The target is a putative CopG-family transcriptional regulator from Thermogladius. Its binding site is a largely hydrophobic face of β-strands, with an exposed strand edge and a neighboring loop.

Target sequence: MKRRRFGISLPEELACELDRISREHGLDRSSVIATAVEKYVEGMSHYKNRHECLGVCIAVTEGEPNLRLEEFREVVVGYYHNHAKGLCLNIFVLRGDSNKVLELYYKLKKSSKKTVLVPLH

Starting binder, a 79-residue miniprotein: QSHFFFRPKSPKDVIDILMKLLKKIIEELDERGDEGKKKKFEELLKELERAQKEGSSDFPFSIVIMEVFIKIYKYYFGN

Co-folded model of the target and the binder:
Amino acid sequence: MKRRRFGISLPEELACELDRISREHGLDRSSVIATAVEKYVEGMSHYKNRHECLGVCIAVTEGEPNLRLEEFREVVVGYYHNHAKGLCLNIFVLRGDSNKVLELYYKLKKSSKKTVLVPLH
Amino acid sequence: QSHFFFRPKSPKDVIDILMKLLKKIIEELDERGDEGKKKKFEELLKELERAQKEGSSDFPFSIVIMEVFIKIYKYYFGN
């Protein structure tokens, strides 16, 4: 059972919450982080199975989403965009290749204030 | 306030997927015991189903779709 050491940097608020959770549950911080990373990786591997994905992605951005929509034409069945109070609400209705859906999600997540991907298999 | 659809390949597919999403939300609210919000989303689902059966009238269809998007947004990001 090999373990690999590396350092990470977290926003102060997140680090404080990690400390609280570790104390509350009697866990070391590495164990909490490992569990969180495992769940994230497991969630991503669900989408790695090549299949037709149905879903909805919702993203809040400050302007036009920073992505080229033409790249995702094959999976975007519909797109709603609305501006209010200096923010844009973007809703993508999705059907198609799961790898392309995940690519869209990751690109939106990088440039959005809030993002969620809701699978609807 | 401006908005637009990225030209959909099939308006029917958009509606079908949104119906699946509304059903998922209703199930989640049922599990939480939130009967008030559950009923509101059930009513919204019925409106969407009726609008689909009556065809693609621009005005009533657009209003229902806008309400769906707003309610979904509030469910995931709002109060």
């Amino acid at each position: 059972m090999k373990r690999r050491r590396f350092g990470i940097s977290l926003p102060e608020e997140l680090a404080c919450e990690l400390d609280r959770i570790s104390r509350e549950h009697g866990l070391d911080r590495s164990s909490v982080i490992a569990t969180a990373v495992e769940k994230y990786v497991e969630g991503m591997s669900h989408y790695k199975n090549r299949h037709e994905c149905l879903g909805v992605c919702i993203a809040v951005t400050e302007g036009e989403p920073n992505l080229r929509l033409e790249e995702f034409r094959e999976v975007v069945v519909g797109y709603y965009h609305n501006h209010a109070k200096g923010l844009c609400l973007n809703i993508f209705v999705l059907r198609g290749d799961s790898n392309k859906v995940l690519e869209l999600y990751y690109k939106l997540k990088k440039s959005s204030k809030k993002t969620v991907l809701v699978p609807l298999h | 306030q401006s908005h637009f659809f990225f030209r959909p390949k099939s308006p029917k597919d958009v509606i079908d997927i949104l119906m699946k999403l509304l059903k998922k939300i209703i199930e989640e609210l049922d599990e939480r015991g939130d009967e008030g919000k559950k009923k509101k989303f059930e009513e919204l689902l019925k409106e969407l189903e009726r609008a689909q059966k009556e065809g693609s009238s621009d005005f009533p269809f657009s209003i229902v779709i806008m309400e769906v998007f707003i309610k979904i947004y509030k469910y995931y990001f709002g109060n």

All structures and binding changes here are computed predictions, not experimental observations. Each round mutates the current lead, initially the starting binder, and is judged against it.

## Round 1: I17N and F77L

Ile17 in binder helix 1 rests on target Leu54 and Val93, while Phe77 in helix 3 contacts target Ile58, Val60, Lys114, Thr115 and Val116. What do I17N and F77L do together?

Result: Predicted binding is greatly reduced, with no reliable binding pose. Polar asparagine and smaller leucine could each spoil hydrophobic packing, but their effects cannot be separated.

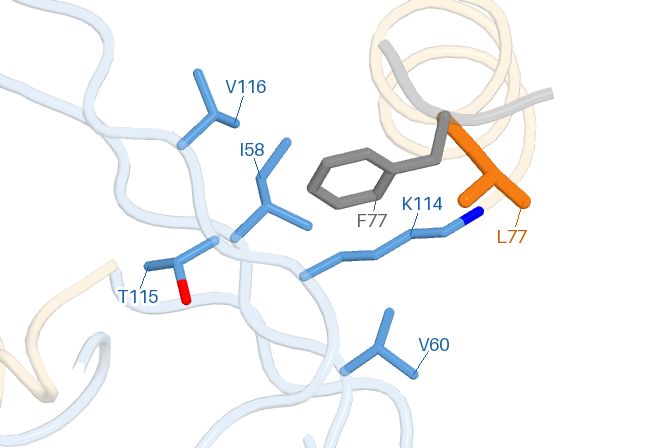
F77L overlaid on the earlier pose near Ile58, Val60 and Val116, with the old side chain gray, the new one orange and target residues blue. The close-ups each come from a single predicted structure, whose polar contacts are dashed; the text counts only contacts that most of the models share.

## Round 2: F5H and I72M

Phe5 in the binder's strand grazes target Tyr79 and Tyr80, and Ile72 in helix 3 meets target Ile58. How does the pair F5H and I72M fare?

Result: It is predicted to weaken binding sharply, leaving the placement uncertain. Histidine's polarity or methionine's flexibility could be responsible.

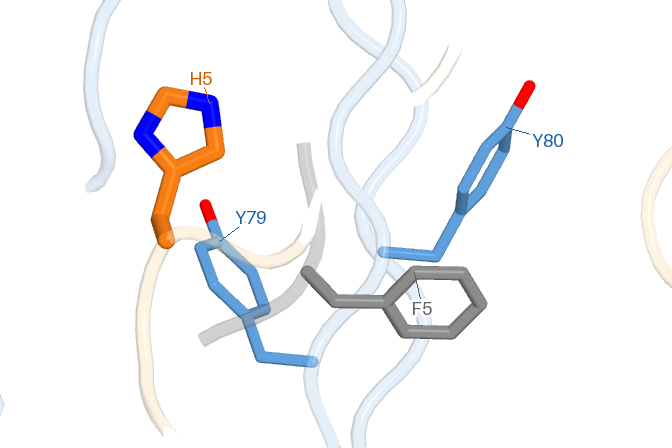
F5H overlaid on the earlier pose beside target Tyr79 and Tyr80.

## Round 3: M66Y

Met66 in binder helix 3 lies against target Tyr80. What happens when M66Y puts a ring there?

Result: Predicted binding is essentially unchanged. Tyrosine gives up that contact and only brushes target Asn82, while binder Lys9 gains packing with target Arg73. Met66's contact appears dispensable.

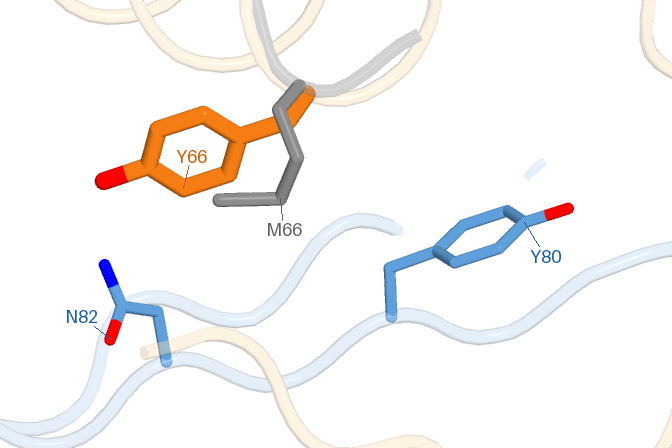
M66Y with target Tyr80 and Asn82.

## Round 4: K24E

Lys24 in binder helix 1 lies across target Val118 and Leu120. What does reversing its charge with K24E do?

Result: Predicted affinity is far lower, and no convincing complex emerges. Lysine's long hydrocarbon stem probably covers these residues, whereas glutamate would bring charge close to them.

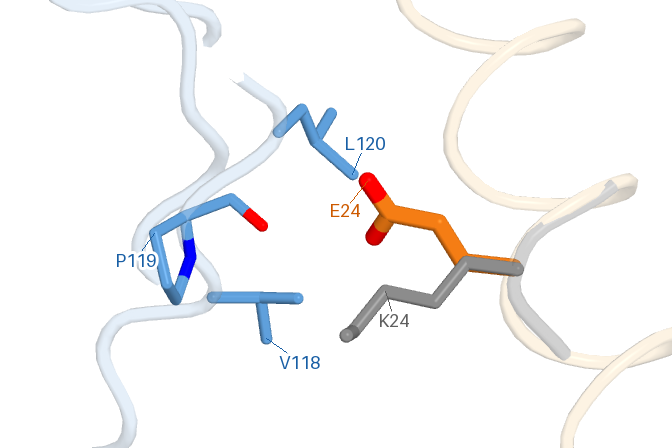
K24E overlaid on the earlier pose near target Val118, Pro119 and Leu120.

## Round 5: D13E

Asp13 in binder helix 1 forms a salt bridge with target Arg95. Does lengthening it with D13E matter?

Result: Predicted affinity stays about level. Glutamate keeps the bridge and packs against target Val77 and Arg95, while binder Phe5 settles against target Tyr79. Either acid seems able to do the job.

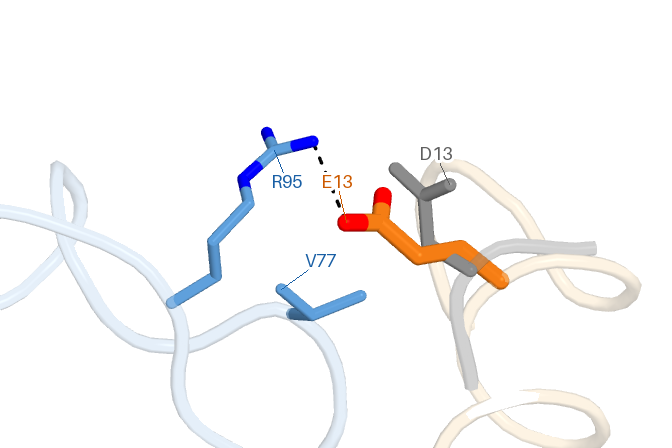
D13E with target Val77 and Arg95.

## Round 6: I72L

Binder Ile72 contacts target Ile58. What comes of moving its branch point with I72L?

Result: Predicted binding is about the same. Leucine only skims Ile58, suggesting that a snug fit here is not essential.

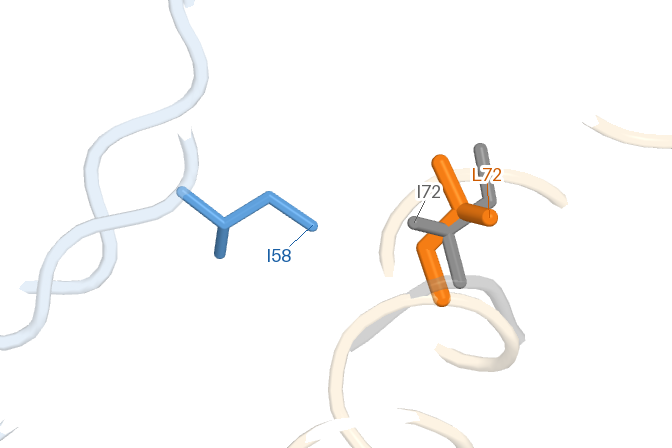
I72L beside target Ile58.

## Round 7: F4N

Phe4 in the binder's strand leans on target His81, and their backbones share a hydrogen bond. How does F4N affect the complex?

Result: It is predicted to destabilize the complex severely, and no pose is trustworthy. Asparagine lacks the ring's packing surface and favors strands less, which may loosen the pairing.

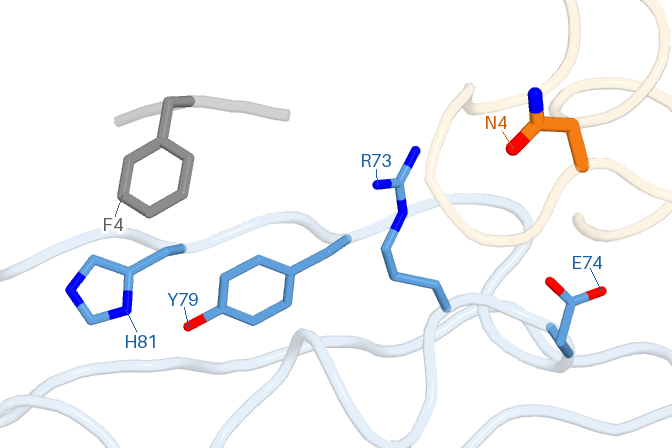
F4N overlaid on the earlier pose near target Arg73, Glu74, Tyr79 and His81.

## Round 8: K20D

Lys20 in binder helix 1 rests against target Leu54. What follows from K20D?

Result: The variant is predicted to bind much more weakly, without a well-defined position. Short, charged aspartate is probably a poor cover for leucine, and it also suits helices less.

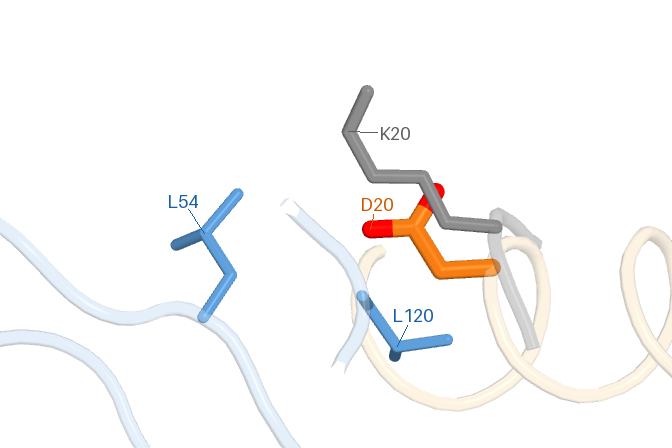
K20D overlaid on the earlier pose near target Leu54 and Leu120.

## Round 9: F77H

Binder Phe77 spans the target patch around Ile58, Val60 and Val116. What does a different ring, F77H, do there?

Result: Predicted binding is heavily reduced, and the model cannot place the binder with confidence. Histidine, like leucine in round 1, offers less nonpolar surface, so the patch likely needs a large hydrophobic partner.

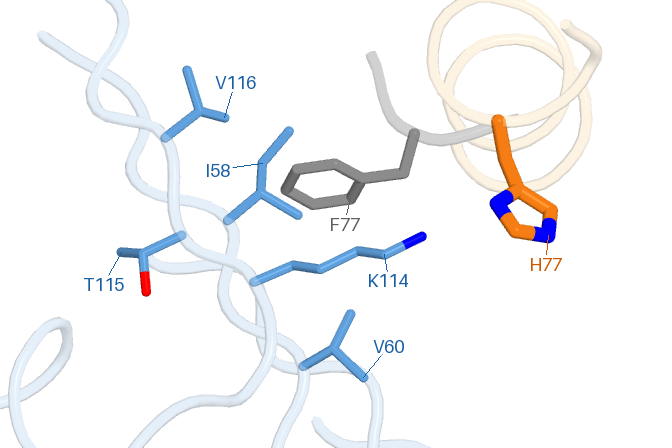
F77H overlaid on the earlier pose near target Ile58, Val60 and Val116.

## Round 10: F4Y and Y76E

Binder Phe4 sits against target His81, and Tyr76 in helix 3 covers target Val116 and Val118. How do F4Y and Y76E perform together?

Result: Predicted affinity is much lower, with no dependable pose. Putting a charge against valines is a plausible cause, though this round isolates neither mutation.

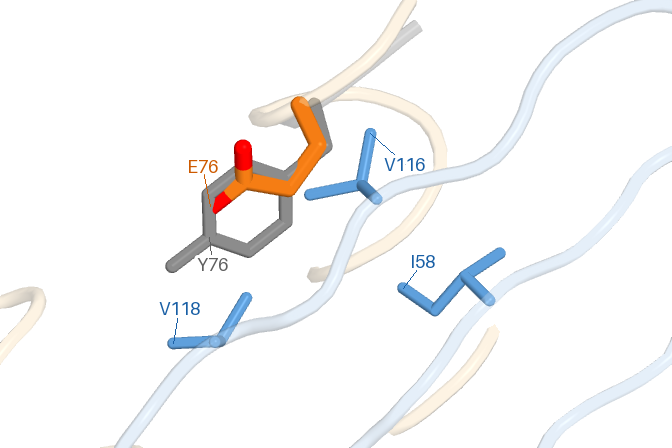
Y76E with target Ile58, Val116 and Val118.

## Round 11: F69M

Phe69 in binder helix 3 nestles against target Tyr80 and Ile91. What does removing its ring with F69M change?

Result: Predicted binding is roughly unchanged. Methionine reaches the same residues, so a long, flexible hydrophobic chain apparently suffices.

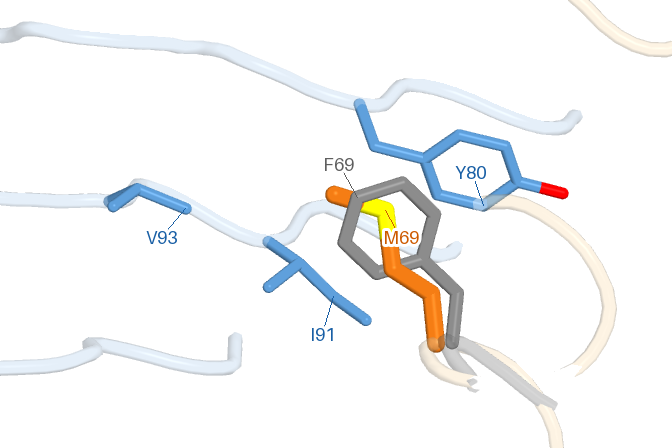
F69M with target Tyr80, Ile91 and Val93.

## Round 12: L21M

Leu21 in binder helix 1 fits among target Val56, Val118 and Leu120. How does L21M fare?

Result: The swap is predicted to weaken binding greatly, and the pose becomes unreliable. Both residues are hydrophobic, so leucine's branched shape may be what counts.

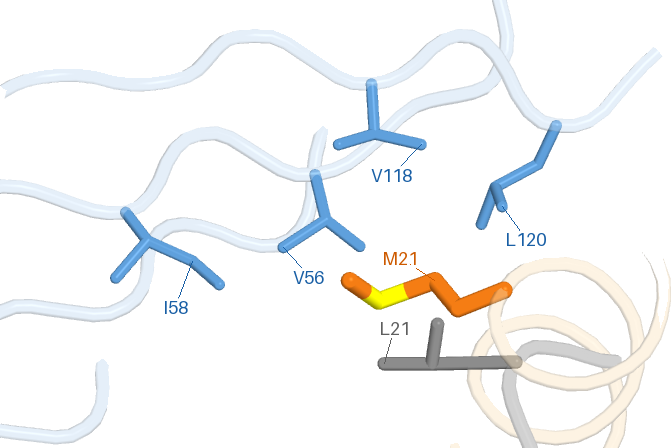
L21M with target Val56, Ile58, Val118 and Leu120.

## Round 13: D13Y

Binder Asp13 pairs its charge with target Arg95. What happens with the neutral, aromatic D13Y?

Result: Predicted binding is reduced. Tyrosine packs against Arg95 and hydrogen-bonds to it, but the salt bridge is gone. Binder Lys9 loses its hydrogen bonds to target Arg73 and Val77, Phe6 leaves target Tyr79, and binder Arg7 approaches the like-charged Arg73. An acid here may help anchor the neighboring loop and strand.

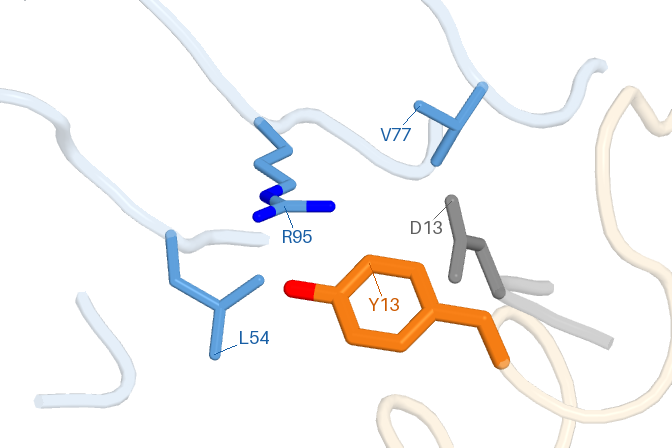
D13Y with target Leu54, Val77 and Arg95.

## Round 14: S10N and I70E

Ser10 in a binder loop grazes target Val77, and Ile70 in helix 3 makes no lasting target contact. What do S10N and I70E bring?

Result: Predicted binding is improved, and this variant becomes the current lead. Glu70 hydrogen-bonds to target Tyr80 and Asn82, binder Phe69 gains target Val93, and Asn10 has no persistent contact. The new hydrogen bonds are a likely explanation, though neither mutation is tested alone.

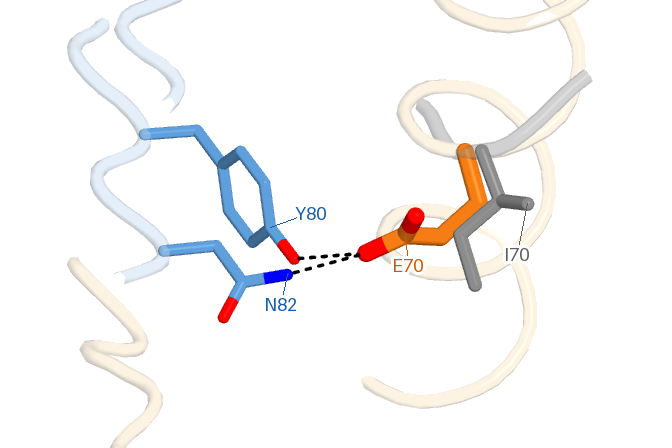
I70E with target Tyr80 and Asn82.

## Round 15: K24Q and F69I

Binder Lys24 covers target Val118 and Leu120, and Phe69 now touches target Tyr80, Ile91 and Val93. What is the effect of K24Q with F69I?

Result: The variant is predicted to bind more weakly. Gln24 keeps only Leu120, while both Ile69 and binder Val14 lose Val93. Shorter reach at either mutated position could explain the decline.

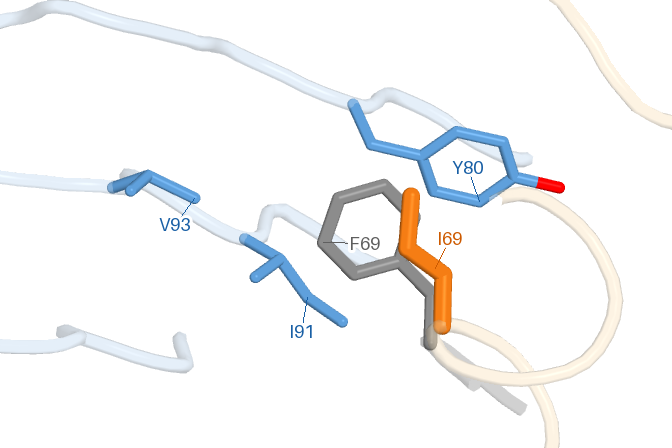
F69I with target Tyr80, Ile91 and Val93.

## Round 16: L21A

Binder Leu21 contacts target Val56, Val118 and Leu120. What does trimming it with L21A do?

Result: The mutation is predicted to destabilize the complex considerably. Alanine touches only Leu120, which binder Lys20 now also reaches, and binder Val14 loses target Val93. Together with round 12, this suggests the spot needs both leucine's bulk and its shape.

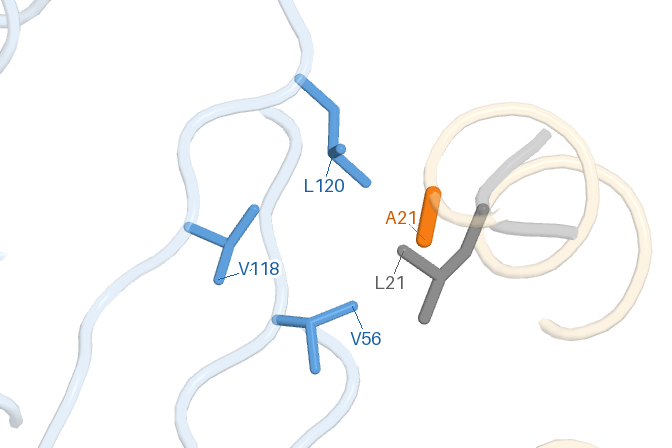
L21A with target Val56, Val118 and Leu120.

## Round 17: F4Y

In the current lead, binder Phe4 only brushes target Tyr80 and His81. What does F4Y do on its own?

Result: It is predicted to strengthen binding, and it is carried forward. Tyr4 packs against target Tyr80 and Asn82, where a hydroxyl-bearing ring may suit the partly polar surface. That casts suspicion on Y76E in round 10, although the lead has since changed.

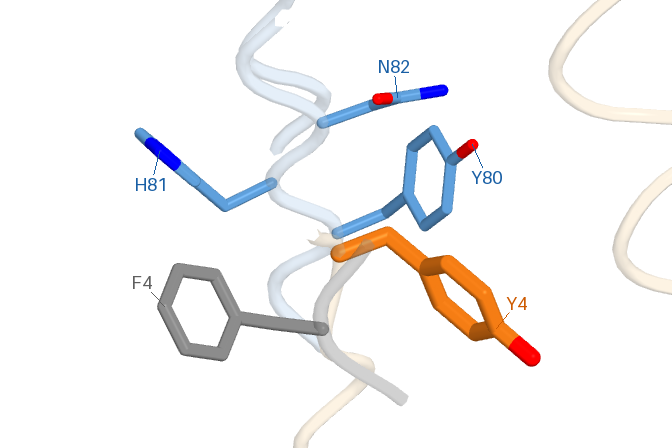
F4Y with target Tyr80, His81 and Asn82.

## What this target wants

The best design carries F4Y, S10N and I70E, and its predicted affinity is far higher than the starting binder's.

Final sequence: QSHYFFRPKNPKDVIDILMKLLKKIIEELDERGDEGKKKKFEELLKELERAQKEGSSDFPFSIVIMEVFEKIYKYYFGN

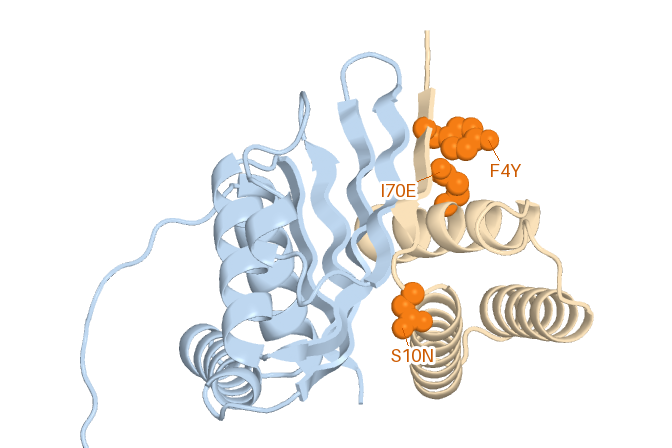
The final complex, with the target pale blue, the binder pale orange and the side chains that differ from the start as orange spheres.

The predictions favor a binder strand paired along the target's edge. In the confidently modelled final complex, the pairing has shifted from the start: binder His3, Phe5 and Arg7 make backbone hydrogen bonds with target His83, His81 and Tyr79, while Lys9 and Asn10 bond to target Val77. Binder position 4 does best with an aromatic ring, preferably tyrosine.

Over the hydrophobic face, they favor leucine at binder position 21, phenylalanine at 77, and long lysine stems at 20 and 24. Binder Val14, Ile17, Tyr73 and Tyr76 complete the cover, though none is varied alone. Position 69 accepts phenylalanine or methionine, and 66 and 72 allow some variation.

At the polar margins, they favor an acid at binder position 13 for target Arg95 and, more tentatively, glutamate at 70 for target Tyr80 and Asn82. They argue against acids facing the hydrophobic surface, smaller polar replacements for Phe4 or Phe77, and reshaping Leu21, even with another hydrophobic residue.